# Fitting a minibinder to an XRE family regulator from Pantoea

Our target is an XRE family transcriptional regulator from an unclassified Pantoea, possibly just one domain of it: MDGHTSPARFLAYLLTEHDISETQLCDRCGLDSDIAWAFLAGHLPVTQTLAEQLGTVFHSPGFWLTRQAIWMRARSDADAQAGCDGTPPC

Our starting design is a helical minibinder of 76 residues: SLEELVRRIVNGEDAEEIVARAVREAPSREEARRLAERAYEELRRRLADRPELDLFIENVYGMFLSHISAKFILAQ

Let's look at the site. The binder's fourth helix lies across a patch formed by the target's Phe10, Leu14, Phe58 and Phe63, with His18, His59 and Arg67 nearby. The end of that helix reaches the target's Ile20, Arg28 and Val57, and its beginning meets the target's Met1. Alongside, the binder's second helix covers the target's Phe10 and Tyr13 and forms a salt bridge with the target's Glu17.

Every structure and effect we will see is computed, and none has been measured in an experiment. At each step, a script mutates the current lead, the best design so far, and we compare the variant with it.

## Along the fourth helix and its neighbors

We begin with Leu53→Met/Gly62→Val, and the modelled interface deteriorates sharply. In the starting design, Leu53 rests on the target's Met1, while Gly62 just grazes the target's His59 and Phe63. The variant cannot be placed on the target with confidence. Glycine often allows a helix to approach a surface closely, so a branched valine may crowd that approach, but we cannot separate its effect from the methionine's.

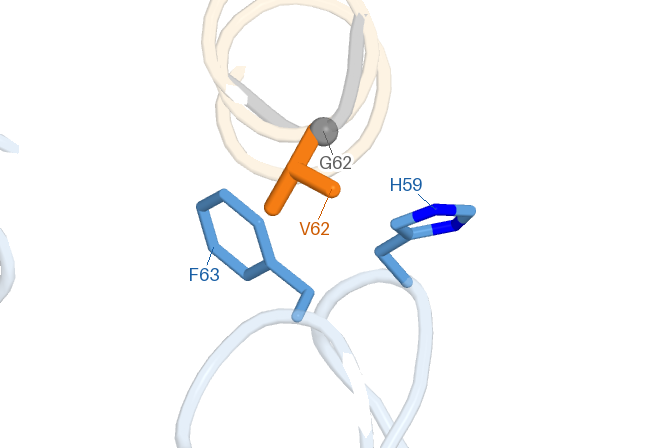
Gly62→Val near the target's His59 and Phe63, with the variant laid onto the earlier pose; in close-ups, the old side chain is gray, the new one orange and target residues blue. These views use one predicted model apiece and draw its polar contacts as dashes; some don't hold up in repeat predictions, and the text doesn't count them.

Now take Leu53→Ala alone. This is predicted to be tolerated, with little change either way. Alanine gives up the contact with the target's Met1, while the binder's Leu55 picks one up with the target's Thr66. Apparently the leucine at 53 is dispensable here. With no gain, we keep the starting design.

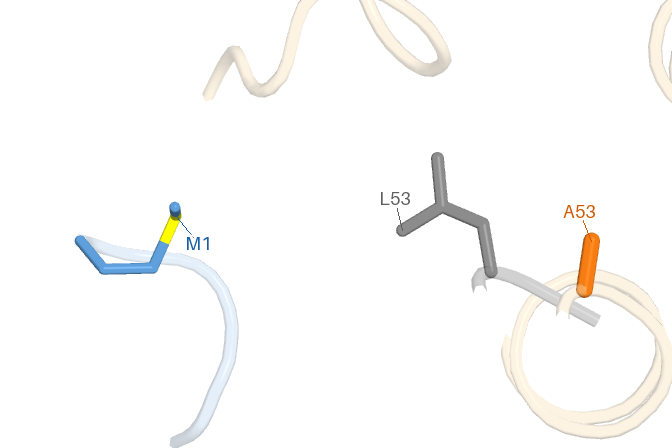
Leu53→Ala, shown with the target's Met1.

With Gly62→Asp/Ile73→Tyr, predicted affinity falls. Locally, both residues add contacts: aspartate presses against the target's Phe63, and tyrosine lies on the target's Arg28 and Val57 while keeping the backbone hydrogen bond to that arginine. Elsewhere, though, the binder's Tyr61 leaves the target's His59, and its Ser66 leaves the target's Phe58. Either larger side chain might be shifting the helix, and a carboxylate is a poor partner for a nonpolar ring.

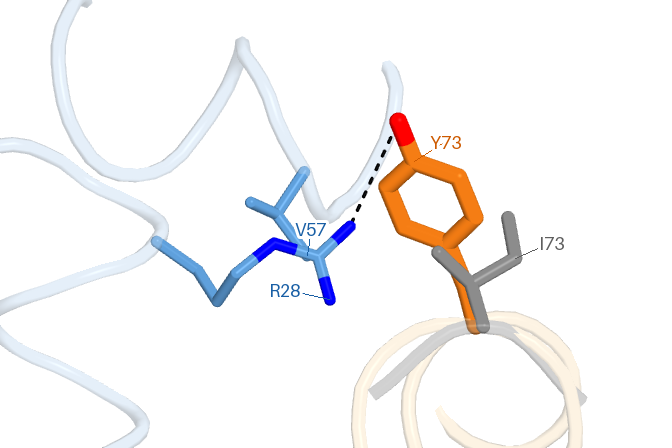
Ile73→Tyr beside the target's Arg28 and Val57.

Glu17→Ala/Leu47→His leaves predicted affinity about where it was. The binder's residue 17, on the second helix, only brushes the target's Tyr13 in either form. Residue 47, on the third helix, has no consistent target contact before or after. The binder's Arg24 gains a hydrogen bond to the backbone of the target's Glu17, with no evident benefit, and the lead stays the same.

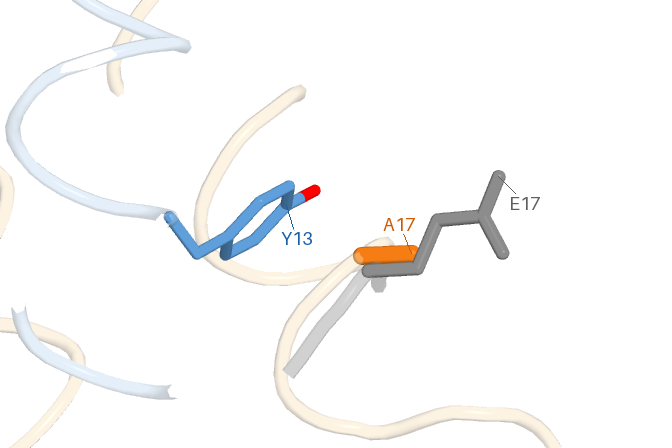
The binder's Glu17→Ala next to the target's Tyr13.

Back on the fourth helix, Ala70→Gln is predicted to be severely damaging. Alanine sits against the target's His18, and with glutamine there the model finds no reliable binding arrangement. Since this is a single mutation, we can pin the loss on it. The likely reason is space: a methyl group fits where a longer, polar side chain does not.

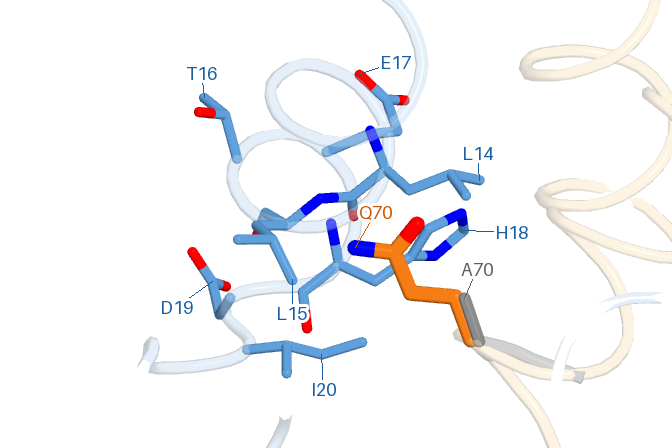
Ala70→Gln, laid onto the earlier pose, beside the target's stretch from Leu14 to Ile20, including His18.

## Around the target's Phe63, Arg67 and Phe10

Leu47→Phe/Asn59→Tyr makes the design less likely to bind, by the model. Residue 47 again stays clear of the target. Asn59, on the fourth helix, hydrogen-bonds to the target's Arg67, and tyrosine keeps that bond while adding packing against the arginine and the target's Phe63. So the contacts don't explain the decline. The rigid ring may fit awkwardly, or the phenylalanine may disturb the binder itself.

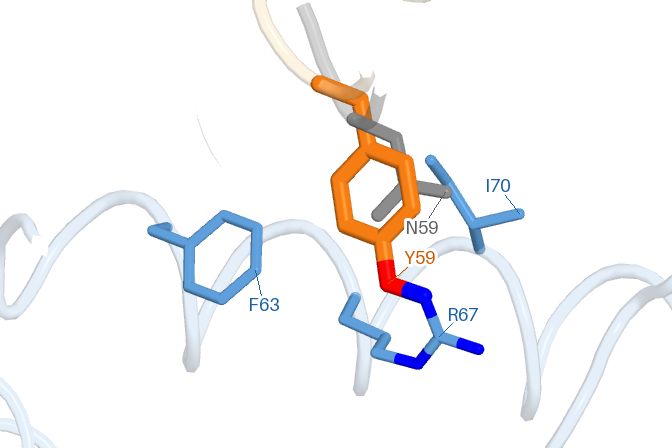
Asn59→Tyr among the target's Phe63, Arg67 and Ile70.

With Ala26→Met/Asn59→Gln, the modelled interface improves. Residue 26 lies in a binder loop and makes no lasting target contact in either form. Glutamine keeps the hydrogen bond to the target's Arg67, adds one to the backbone of the target's Phe63, and nestles against the target's His4, Phe63, Arg67 and Ile70. The binder's His67 also gains contact with the target's Phe10.

Glutamine offers the same amide as asparagine on a longer, more flexible arm, which plausibly lets it reach both partners. That makes it the likelier source of the gain, although it is never tested alone. Both mutations go into the current lead.

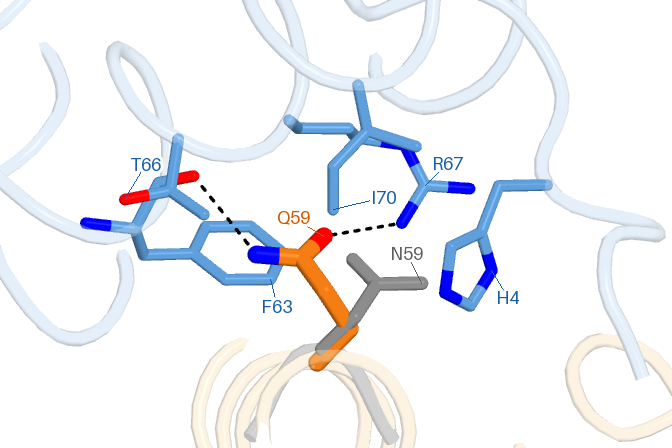
Asn59→Gln with the target's His4, Phe63, Thr66, Arg67 and Ile70.

Next comes Glu16→Leu/Phe56→Lys, and predicted affinity rises. In the current lead, Glu16 on the second helix lies against the target's Phe10 and Tyr13, hydrogen-bonds to its Thr5 and forms a salt bridge with its Arg67. Leucine gives up those polar interactions and simply packs against Thr5, Phe10 and Tyr13. On the fourth helix, Phe56 contacts the target's Met1 and His4, whereas lysine only skims the target's Asp2 and Ile70. The binder's Leu55 also settles onto the target's Thr66.

Why might losing a salt bridge be acceptable? Burying a charge costs hydration, so leucine may suit this aromatic surface better. Lysine may also help by bringing positive charge near the target's Asp2. We can't divide the credit, and we carry both forward.

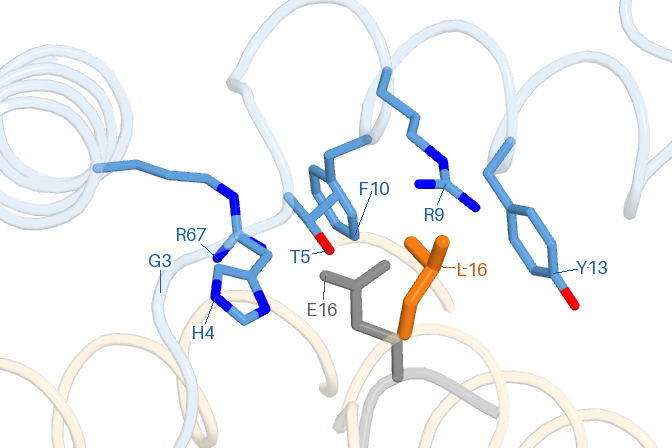
Glu16→Leu with nearby target residues, including Thr5, Phe10, Tyr13 and Arg67.

## The target's N-terminus and the surface beside it

Gly12→Ser, in the loop after the binder's first helix, is predicted to be advantageous. Glycine has no stable contact with the target. After the mutation, both Ser12 and the binder's Val10 form backbone-to-backbone hydrogen bonds with the target's Met1. Notice that these bonds don't use the serine hydroxyl. Serine is less flexible than glycine, so it may favor a loop shape that presents the backbone to the target's N-terminus. It joins the current lead.

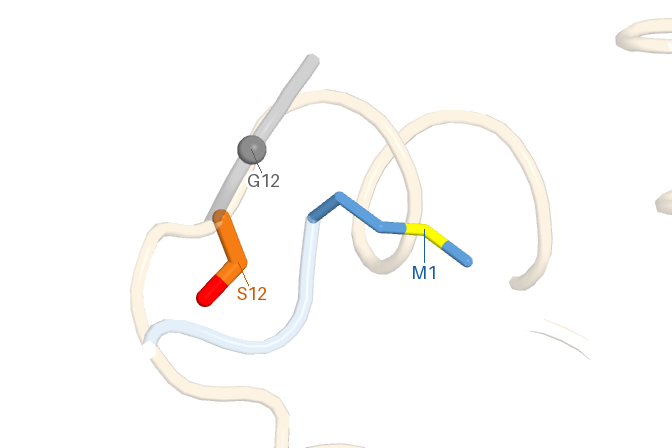
Gly12→Ser near the target's Met1, with the old binder laid onto the new pose.

Ile57→His leaves the design much less likely to bind, by the model. Isoleucine, on the fourth helix, packs against the target's Met1, and histidine loses that contact. The backbone bonds from the binder's Val10 and Ser12 disappear too, as does the contact between its Leu55 and the target's Thr66. This suggests that a hydrophobic side chain at 57 helps seat the methionine, and that the neighboring interactions depend on it.

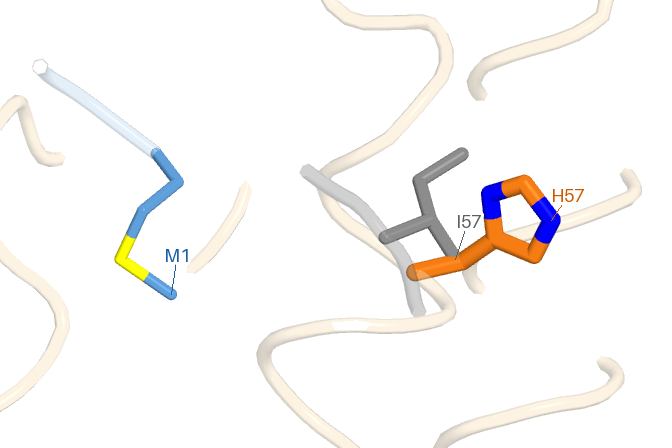
Ile57→His, shown with the target's Met1.

Under Leu16→Ile/Leu74→Tyr, predicted affinity falls steeply, and the binder adopts a different pose. Residue 16 leaves the target's Thr5, Phe10 and Tyr13 for its Ser60. Leu74, at the end of the fourth helix, normally fills a pocket between the target's Ile20, Arg28, Val57 and Phe58. Tyrosine instead lands on the target's Thr5, Phe10, Phe63 and Arg67, hydrogen-bonding to the Thr5 backbone. These new contacts reflect a rearranged complex, and either mutation could have unsettled the original one.

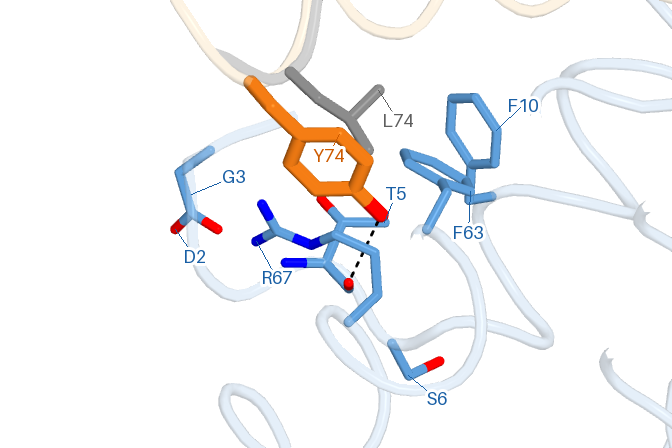
Leu74→Tyr near the target's Thr5, Phe10, Phe63 and Arg67, with the old binder laid onto the new pose.

For Asn11→Gln, the modelled interface is essentially as good as before. Asparagine, at the end of the first helix, makes only glancing contact with the target's Met1, and glutamine makes none that persists. This side chain seems to matter little, even though both neighbors bond to the target. We keep asparagine.

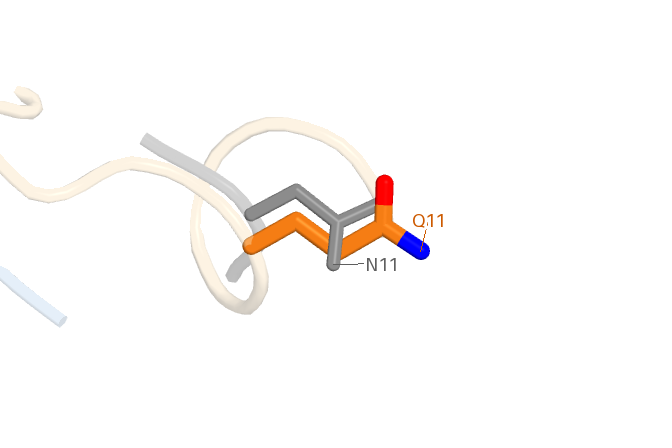
Asn11→Gln, with no target residue close enough to be drawn.

The pair Val10→Glu/Glu17→Asp is predicted to be highly damaging. Residue 10 loses its backbone bond to the target's Met1, Ser12 loses its own, and the binder's Lys56 comes off the target's Ile70, which it packs against in the current lead. The shorter aspartate at 17 also weakens contact with the target's Tyr13. Alanine was tolerated at 17 in an earlier design, so I suspect the charge at 10 more, though aspartate could also destabilize the second helix.

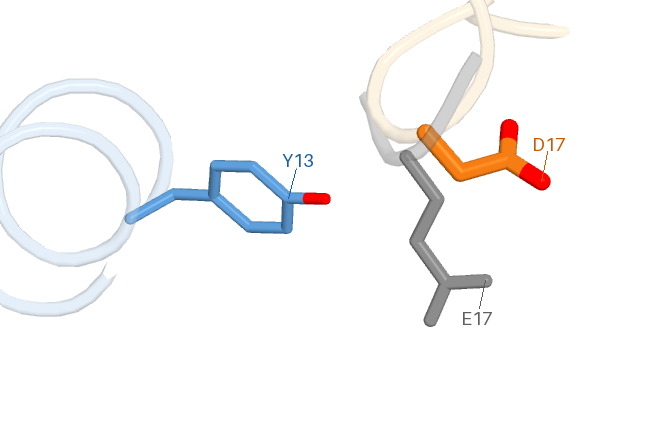
The binder's Glu17→Asp next to the target's Tyr13.

With Val10→Leu/Gln59→Ser, the modelled interface deteriorates. Leucine stays hydrophobic but loses the backbone bond, and only grazes the target's Met1. Serine hydrogen-bonds to the target's Asp2 and Arg67, but lacks glutamine's bond to the target's Phe63 backbone and its packing on Phe63, Thr66 and Arg67. Both losses could contribute. Every residue we have seen at 59 bonds to that arginine, so the bond alone cannot tell them apart.

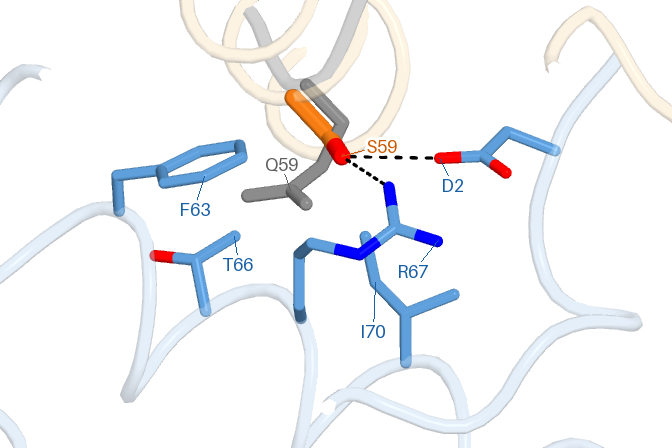
Gln59→Ser with the target's Asp2, Phe63, Thr66, Arg67 and Ile70.

## The aromatic patch and its edges

Ser12→Ile/Ser66→Trp produces a large drop in predicted affinity. Ser66, on the fourth helix, sits against the target's Phe10, Leu14 and Phe58. Tryptophan keeps those contacts and extends to the target's Leu54, Val57, Phe63 and Trp64, which looks attractive. But the binder's residues 10 and 12 both lose their bonds to the target's Met1, its Leu16 leaves the target's Thr5, and its Ala20 leaves the target's Tyr13. The bulky ring may wedge the surfaces apart, or isoleucine may distort the loop.

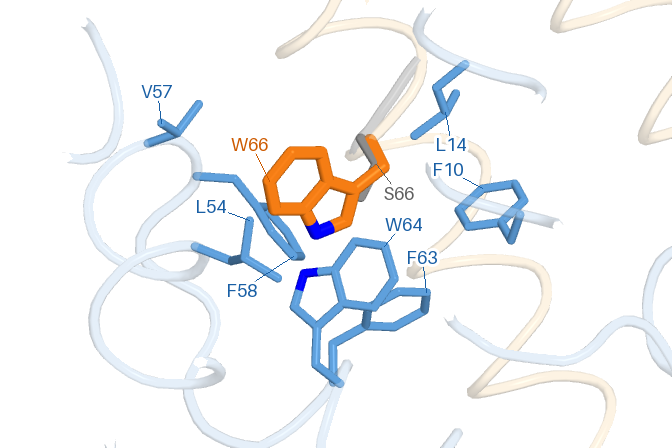
Ser66→Trp among the target's Phe10, Leu14, Leu54, Val57, Phe58, Phe63 and Trp64.

By the model, Asp14→Tyr/Leu16→Ile is far less likely to bind. Asp14, in the binder's loop, hydrogen-bonds to the target's Thr5, despite lying near the like-charged Asp2. Tyrosine removes that repulsion but keeps no regular target contact. Isoleucine at 16 touches the target's Asp2 and Tyr13, losing Thr5 and Phe10. The backbone bonds to the target's Met1 go, along with the contact between the binder's Lys56 and the target's Ile70. A new backbone bond from the binder's Leu74 to the target's Gln24 doesn't compensate.

Both variants with isoleucine at 16 fare very poorly. Its branching close to the backbone may spoil the fit, though each time it has a companion mutation.

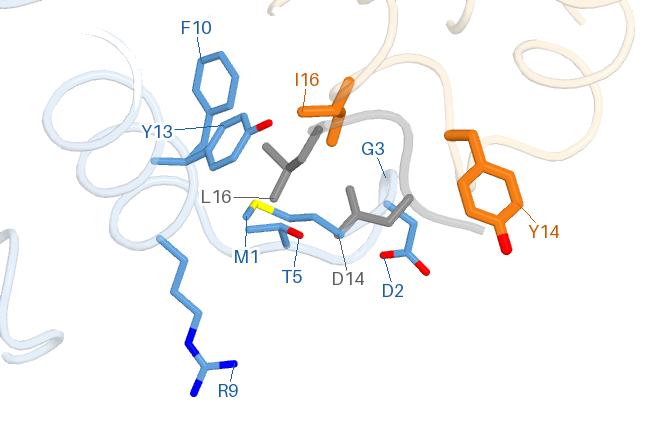
Asp14→Tyr/Leu16→Ile with nearby target residues, including Met1, Asp2, Thr5, Phe10 and Tyr13.

Leu74→Phe is predicted to be tolerated. Phenylalanine keeps leucine's contacts with the target's Ile20, Arg28, Val57 and Phe58, and also reaches its Gln24. The pocket can therefore take a ring, so the earlier result with tyrosine may reflect its hydroxyl or the accompanying isoleucine. The added contact brings no clear gain, and leucine stays.

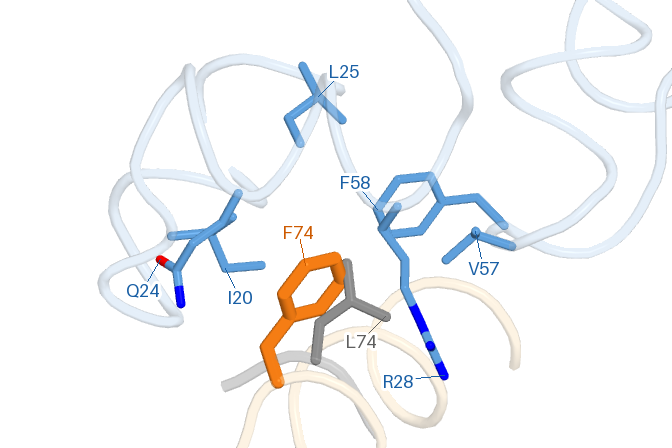
Leu74→Phe among the target's Ile20, Gln24, Leu25, Arg28, Val57 and Phe58.

## The interface as a whole

The best design carries Gly12→Ser/Glu16→Leu/Ala26→Met/Phe56→Lys/Asn59→Gln. Its interface is modelled with confidence, and it is predicted to be far better than the start.

Here is its sequence: SLEELVRRIVNSEDALEIVARAVREMPSREEARRLAERAYEELRRRLADRPELDLKIEQVYGMFLSHISAKFILAQ

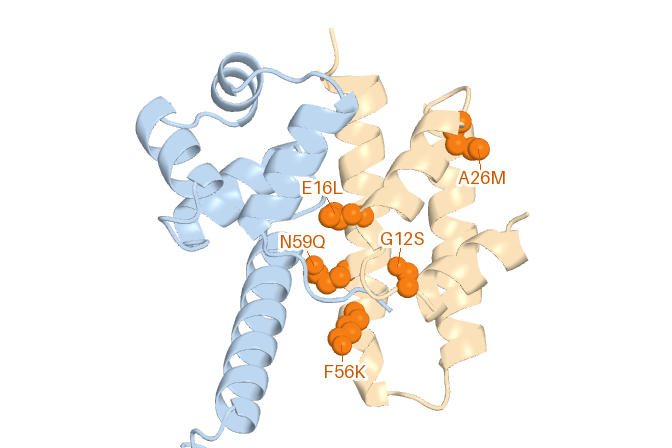
The final complex, with the target in pale blue, the binder in pale orange and the side chains that differ from the start as orange spheres.

So what does this target want? The predictions favor a closely seated fourth helix, with the binder's Met63 and His67 on the aromatic patch and small residues around them: glycine at 62, serine at 66 and alanine at 70. At 74, they favor leucine or phenylalanine for the hydrophobic pocket. At 59, the best-performing designs use glutamine to reach both the target's Arg67 and its Phe63 backbone, and they pair leucine at 16, on the target's Phe10 and Tyr13, with lysine at 56.

At the target's Met1, the predictions favor hydrophobic packing from the binder's Ile57 and backbone hydrogen bonds from its Val10 and Ser12, with Asp14 retained to bond to the target's Thr5. The binder's positions 11 and 53 appear more forgiving.

The clearest things to avoid are glutamine at 70 and histidine at 57. The paired mutations also caution against bulk at 62 or 66, charge at 10 and isoleucine at 16. Throughout, the model favors keeping the whole interface seated over adding contacts at any one position.